# A nanobody against a dioxygenase ferredoxin

The starting design is a nanobody modelled against the ferredoxin subunit of a toluene 1,2-dioxygenase system from Thermaceae. Every structure and every effect on binding described here is computed, not measured.

Target: MWVPVARLEQFENGRLVVRVEGEKTPVLLLYTGEEVFAIADVCTHDKNPLSDGPLDLTPGAETIQCTRHGARFNLRTGKATLPAPRPVKVYPARLEDGQVWLEV

Starting nanobody, numbered sequentially along its chain: QVQLQESGGGLVQAGGSLRLSCAASGTDVSSYLMGWYRQAPGKQREWVAGIDSSGRTNYADFVKGRFTISRDNAKNTVFLQMNSLKPEDTAVYYCNRVGIPVSEEPAPWGKGTQVTVSS

Predicted structure:
């Protein structure tokens, strides 16, 4: 089910964290100027929010890094590096006329 | 503190219509993406329709032209016109913001308004 969750003008420095009904964890939205990524805002190692993490926007290999112990999460697949033991949840996201939609 | 009060529900025959109201206080409904949700017994609360600050509307696929969301800024009220009602529409209906930035305080859910559609 696709739901609207934010508008682009709400983003600050390409980032926005929103609470979405039915989701246990806030969702981190990332806008690169071309694409929106959406992931659960939680490092699976220590539950630290990911929202302040360094981005690597290498095309096709985009990641965000947890600031505590440096686990990286792939923005397309959620795949994690150590020490994170599990992937992060990735949400299908689309941008339509300045409106961000998530599939939940 | 933000408060949301839903009204207008009731018992209606299949094919009938109802108009729901969501009166807000402590916030401006015109400033946000406002939505209607519904919750049937034993199910999760699900999004039904939304209206953004510019008045743009969006709908879940299951309403498909049967429901219309609108708002009256002077009354600080959001409406849901529900036509061609089906027994599957039976639920408690709620209003709230959709996609709330974590930097902002979420409004508590109201009590909702019961819609019961008999066959």
């Amino acid at each position: 089910m696709w739901v609207p969750v934010a508008r682009l003008e709400q983003f600050e420095n390409g980032r926005l964290v929103v609470r979405v009904e039915g989701e246990k964890t806030p969702v981190l939205l990332l806008y690169t100027g071309e694409e929106v990524f959406a992931i659960a805002d939680v490092c699976t190692h220590d539950k630290n929010p990911l929202s302040d993490g360094p981005l690597d926007l290498t095309p096709g290999a985009e990641t965000i890094q947890c600031t505590r112990h440096g686990a990286r999460f792939n923005l397309r697949t959620g795949k994690a590096t150590l020490p994170a033991p599990r992937p992060v949840k990735v949400y299908p996201a689309r941008l339509e006329d300045g409106q961000v939609w998530l599939e939940v | 503190q933000v408060q949301l009060q839903e009204s207008g529900g009731g018992l209606v025959q299949a094919g009938g219509s109802l108009r729901l109201s969501c009166a807000a206080s402590g916030t401006d409904v015109s400033s946000y993406l406002m939505g209607w949700y519904r919750q049937a017994p034993g199910k999760q609360r699900e999004w039904v329709a939304g209206i953004d600050s510019s008045g743009r509307t969006n709908y879940a696929d299951f309403v498909k032209g049967r429901f219309t969301i609108s708002r009256d800024n002077a009354k600080n009220t959001v409406f849901l016109q529900m036509n061609s009602l089906k027994p599957e529409d039976t639920a408690v209906y709620y209003c709230n913001r959709v996609g709330i930035p974590v930097s902002e305080e979420p409004a508590p859910w109201g009590k909702g308004t019961q819609v019961t559609v008999s066959s």

The binder sits mainly on the target's strands. Its CDR3 forms backbone hydrogen bonds with target Val17 and Arg19, while framework Trp47 rests on target Met1, Val3, Pro4 and Trp101. Binder Leu33 and Val98 also meet Pro4, and binder Tyr37 and Trp109 flank target Glu21. In CDR2, Asp52 forms a salt bridge with target Arg7.

## Gly99Phe

Each change is made in the binder, on the best design so far. Gly99, in CDR3, only grazes target Val5, Val18 and Arg19. With phenylalanine here, predicted binding is much weaker. The model finds no reliable pose, so there are no contacts to explain the loss.

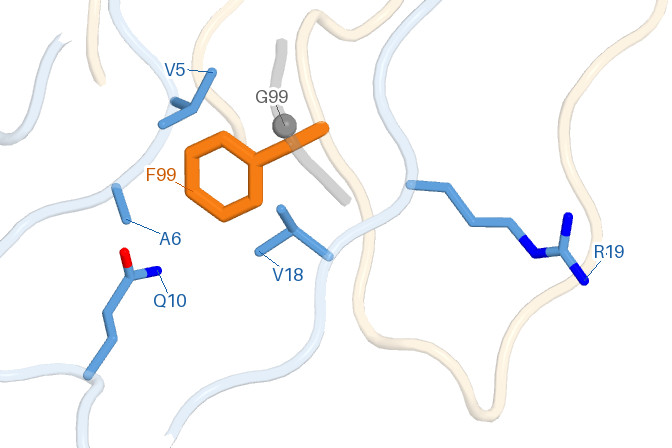
Gly99Phe near target Val5, Val18 and Arg19, with the old side chain gray, the new one orange and target residues blue. Each close-up shows one of several predicted models, with close polar atoms joined by dashes; the description keeps to bonds found in a majority of the models.

## Val102Ile

Val102 of CDR3 lies against target Val17, Arg19 and Pro26, with backbone hydrogen bonds to the first two. Isoleucine leaves predicted binding about the same, and valine stays. The contacts persist, suggesting that either branched hydrophobic side chain fits.

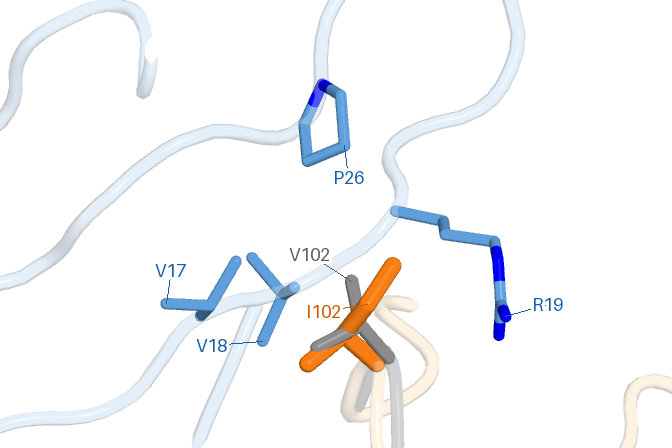
Val102Ile beside target Val17, Arg19 and Pro26.

## Pro101Ala

Pro101, also in CDR3, makes a backbone hydrogen bond to target Arg19. The alanine mutant is far less likely to bind, by the model. It has no dependable pose, perhaps because the loop needs proline's ring to hold its shape.

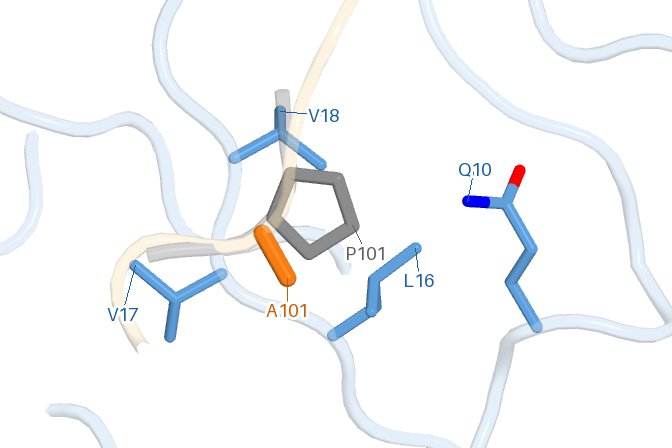
Pro101Ala near target Gln10, Leu16, Val17 and Val18.

## Arg56Glu and Asn58Tyr

In CDR2, Arg56 sits close to the like-charged target Arg7, and Asn58 touches target Trp101. Predicted binding is stronger with both changed, and this mutant becomes the best design so far.

Tyr58 covers target Pro4 as well as Trp101, while Glu56 finds no steady partner. Binder Arg45 gains contact with target Glu21, and Asp52 loses its salt bridge. The added aromatic packing may help, but this mutant cannot separate the two changes.

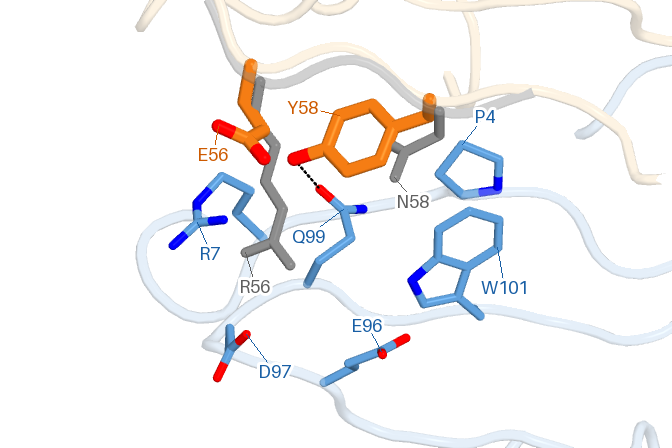
Arg56Glu and Asn58Tyr near target Pro4, Arg7, Gln99 and Trp101.

## Val102Pro

Proline replaces the valine whose backbone bonds to target Val17 and Arg19. Predicted binding is far weaker, with no settled pose. Proline lacks a backbone NH and restricts the chain, either of which could upset pairing with the target strand.

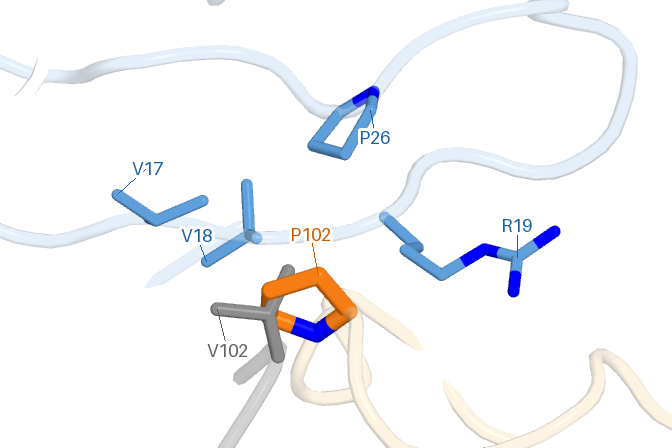
Val102Pro beside target Val17, Arg19 and Pro26.

## Pro101Tyr

In the best design so far, Pro101 merely brushes target Gln10 and Leu16 through Arg19. By the model, tyrosine makes binding much less likely. No convincing pose emerges, again suggesting that proline supplies a shape the loop needs.

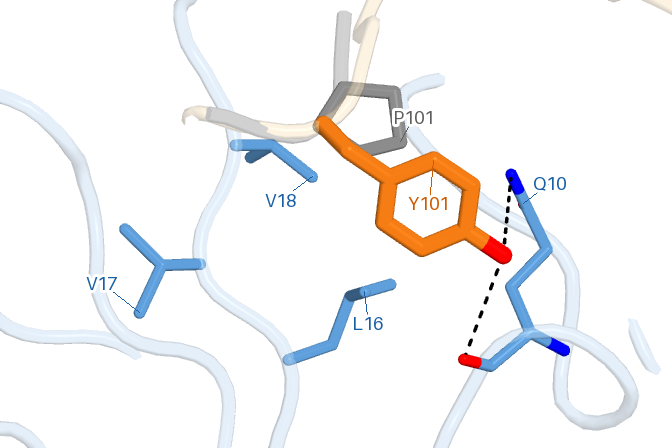
Pro101Tyr near target Gln10, Leu16, Val17 and Val18.

## Tyr58Thr and Val102Thr

Two threonines replace Tyr58, which covers target Pro4 and Trp101, and Val102, which meets target Val17, Arg19 and Pro26. Predicted binding is much weaker, and the pose is uncertain. Both sites lose hydrophobic surface, a plausible cause, though their shares cannot be told apart here.

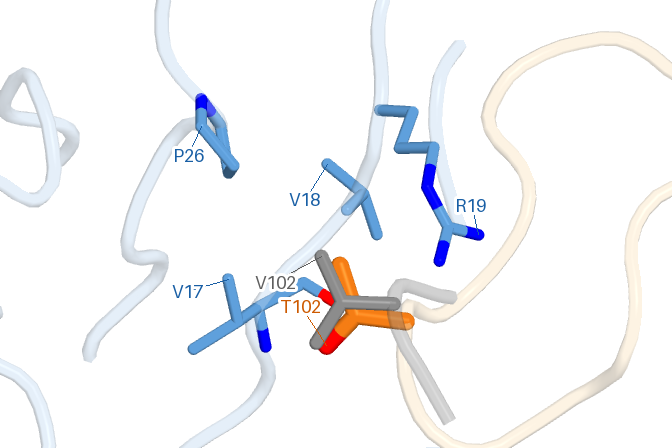
Val102Thr, one of the two changes, beside target Val17, Arg19 and Pro26.

## Tyr58Asn and Pro101Tyr

Asparagine returns in place of the ring on target Pro4 and Trp101, while tyrosine replaces the proline skimming the target's Val17 strand. The model rates this mutant far less likely to bind and cannot place it reliably. Pro101Tyr does as much alone, so little can be inferred about position 58.

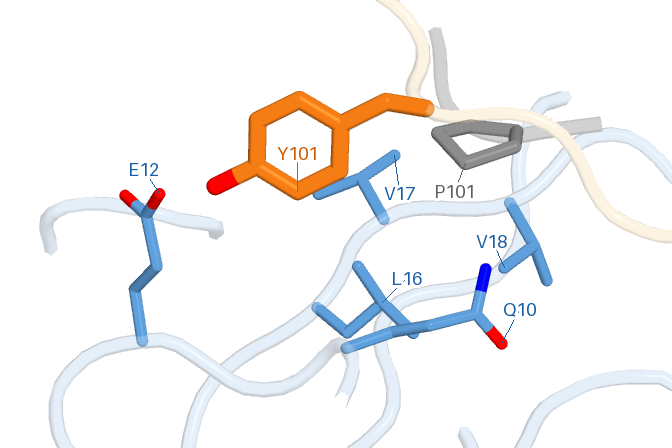
Pro101Tyr, one of the two changes, near target Gln10, Leu16, Val17 and Val18.

## Pro101Thr

Threonine takes the place of Pro101 and its glancing contacts around target Val17. Predicted binding is far weaker. Thr101 grazes nearly the same residues, binder Ile100 gains packing on target Arg19, and binder Arg45 leaves target Glu21. These shifts hardly explain so large a loss, which may reflect a more flexible loop.

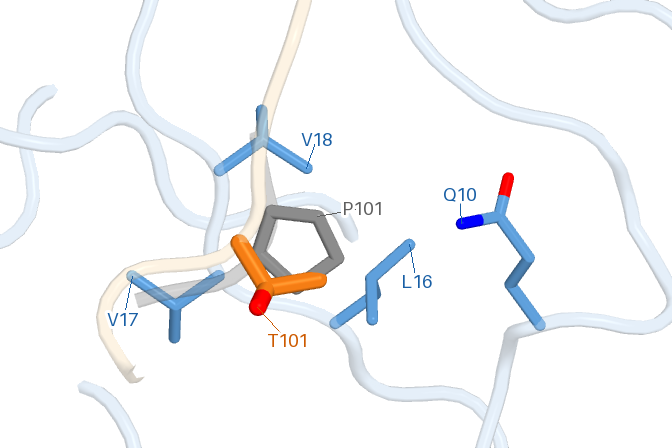
Pro101Thr near target Gln10, Leu16, Val17 and Val18.

## Pro101Ala alongside Glu56 and Tyr58

Alanine again replaces the lightly touching Pro101, now with the altered CDR2. The mutant is much less likely to bind, by the model. Ala101 makes a backbone hydrogen bond to target Arg19 and Asp52 regains its salt bridge, but Tyr58 slips off target Pro4. The extra polar contacts apparently do not make up for the missing proline.

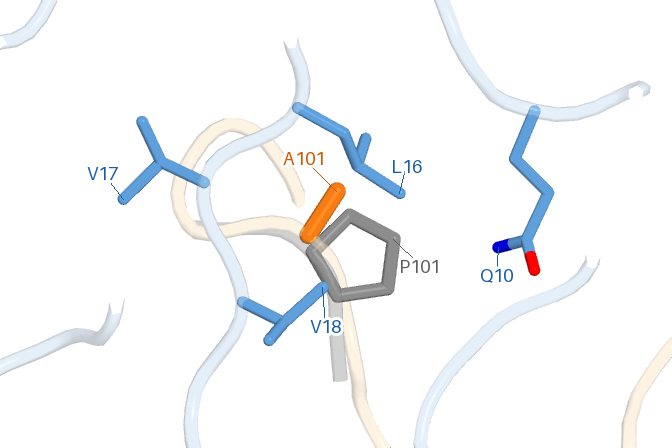
Pro101Ala near target Gln10, Leu16, Val17 and Val18.

## Asp52Trp

Asp52 of CDR2 has no steady target contact in the best design so far. Tryptophan makes predicted binding much weaker. Without a trustworthy pose the cause is unclear, although the bulky ring may crowd its neighbours.

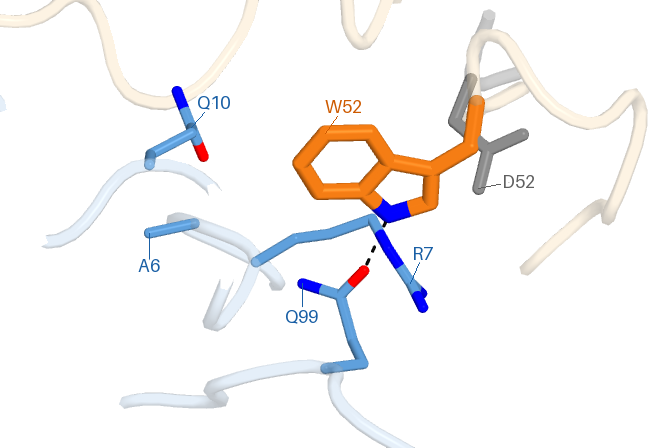
Asp52Trp near target Ala6, Arg7, Gln10 and Gln99.

## Tyr58Thr

This time threonine alone replaces the tyrosine on target Pro4 and Trp101. Predicted binding is weaker, though less severely than when Val102Thr accompanies it. Thr58 keeps Trp101 but misses Pro4, probably because it is too short to span both. Asp52 recovers its salt bridge, and binder Arg45 loses target Glu21.

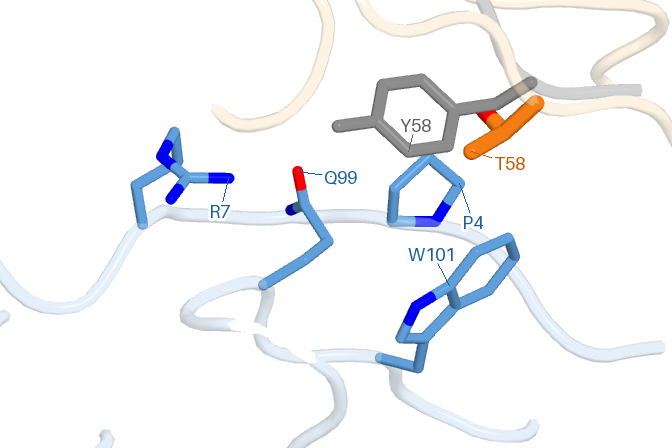
Tyr58Thr near target Pro4, Arg7, Gln99 and Trp101.

## Gly99Asp

Aspartate replaces the glycine lying lightly against target Val5, Val18 and Arg19. By the model, the mutant is far less likely to bind. No firm pose results, and one possible reason is the cost of burying a charge beside valines.

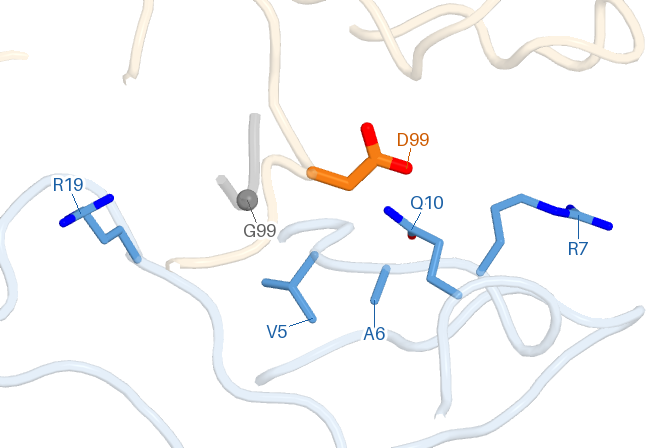
Gly99Asp near target Val5, Ala6, Arg7, Gln10 and Arg19.

## Ile100Val

Ile100 of CDR3 pairs backbone to backbone with target Arg19. Predicted binding is essentially unchanged with valine, and isoleucine is retained. The hydrogen bond survives, as expected for a contact made by the main chain.

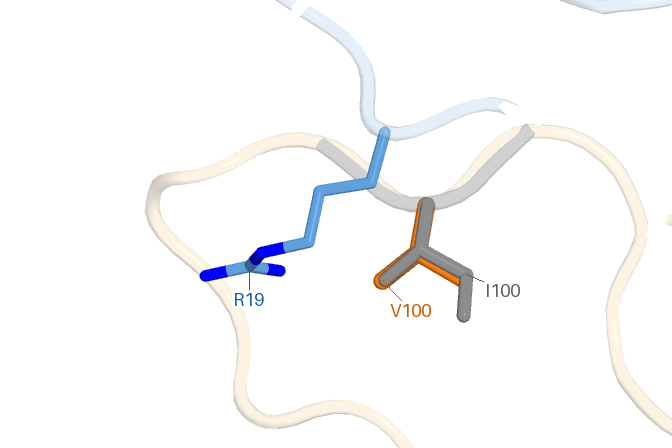
Ile100Val beside target Arg19.

## Glu56Arg

Glu56, which has no steady target partner, reverts to arginine. The mutant is more likely to bind, by the model, and becomes the best design so far. Arg56 again lies near target Arg7, so simple charge matching does not explain the gain. Only Asn58Tyr now differs from the start, which credits the earlier improvement to the tyrosine.

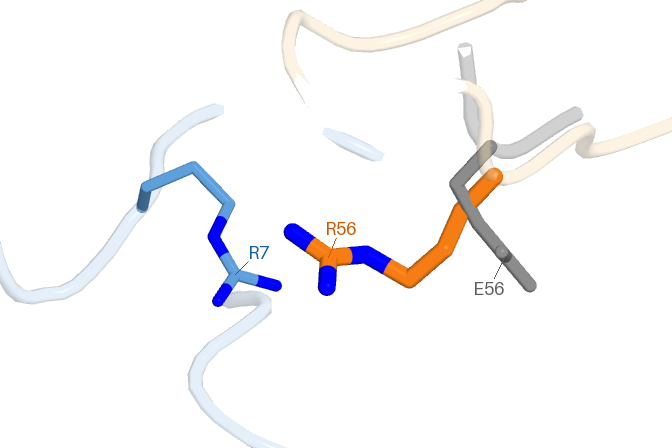
Glu56Arg beside target Arg7.

## Tyr58His

Tyr58 now rests on target Pro4, Gln99 and Trp101 and hydrogen-bonds to Gln99. Histidine gives weaker predicted binding. It touches only Trp101, suggesting that the smaller ring lacks the reach to cover this patch.

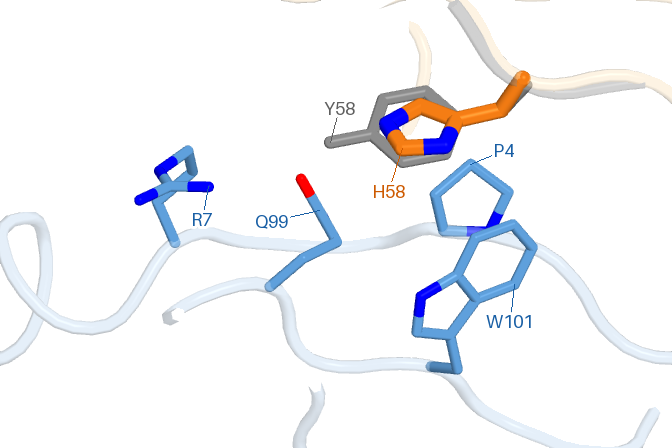
Tyr58His near target Pro4, Arg7, Gln99 and Trp101.

## Gly99Tyr

Tyrosine replaces binder Gly99, which still only skims target Val5, Val18 and Arg19. Predicted binding is stronger, and the change is kept.

The ring nestles against target Val5, Ala6, Val18 and Val20, and the residue hydrogen-bonds to target Gln10. Elsewhere, binder Trp47 gains packing on target Met1 as Phe62 loses it, Arg56 packs against target Arg7, and Asn96 bonds to target Glu21. Val102 gives up its backbone bond to target Val17.

Tyrosine's hydroxyl may be what sets it apart from phenylalanine, anchoring the ring at a polar rim. However, phenylalanine was tried without Tyr58, so the comparison is imperfect.

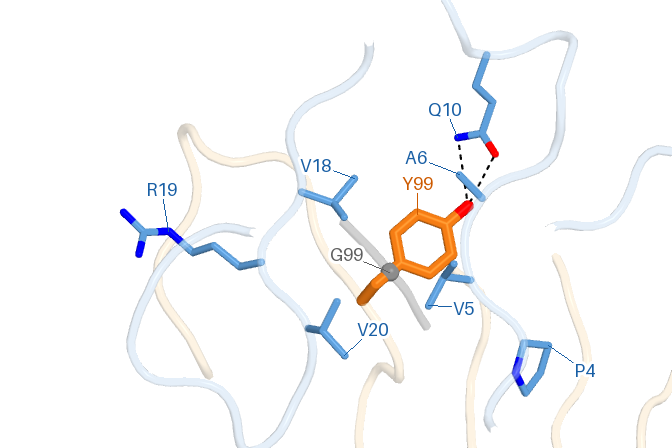
Gly99Tyr among target Val5, Ala6, Gln10, Val18 and Val20.

## The final design

The best design overall carries Asn58Tyr and Gly99Tyr. Its predicted binding is far stronger than that of the start, and its interface is modelled with confidence.

Final nanobody: QVQLQESGGGLVQAGGSLRLSCAASGTDVSSYLMGWYRQAPGKQREWVAGIDSSGRTYYADFVKGRFTISRDNAKNTVFLQMNSLKPEDTAVYYCNRVYIPVSEEPAPWGKGTQVTVSS

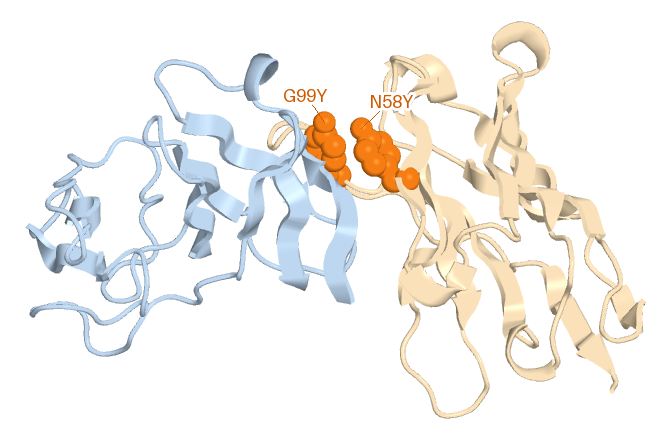
The whole final complex, with the target pale blue, the binder pale orange and the side chains that differ from the start as orange spheres.

## What this target wants from a binder

The predictions favor two tyrosines that each combine packing with a hydrogen bond. Binder Tyr58 spans target Pro4 and Trp101 and bonds to Gln99, while binder Tyr99 covers target Val5, Ala6, Val18 and Val20 and bonds to Gln10. Around them, binder Trp47 lies on the target's N-terminal strand, and binder Tyr37, Asn96 and Trp109 meet target Glu21.

In CDR3, the model prefers backbone pairing with target Arg19, proline at 101, and valine or isoleucine at 100 and 102. In CDR2, arginine fares better than glutamate at 56, despite the nearby target Arg7.

The predictions argue against smaller side chains at binder position 58, phenylalanine or aspartate at 99, replacing Pro101, proline at 102 and tryptophan at 52.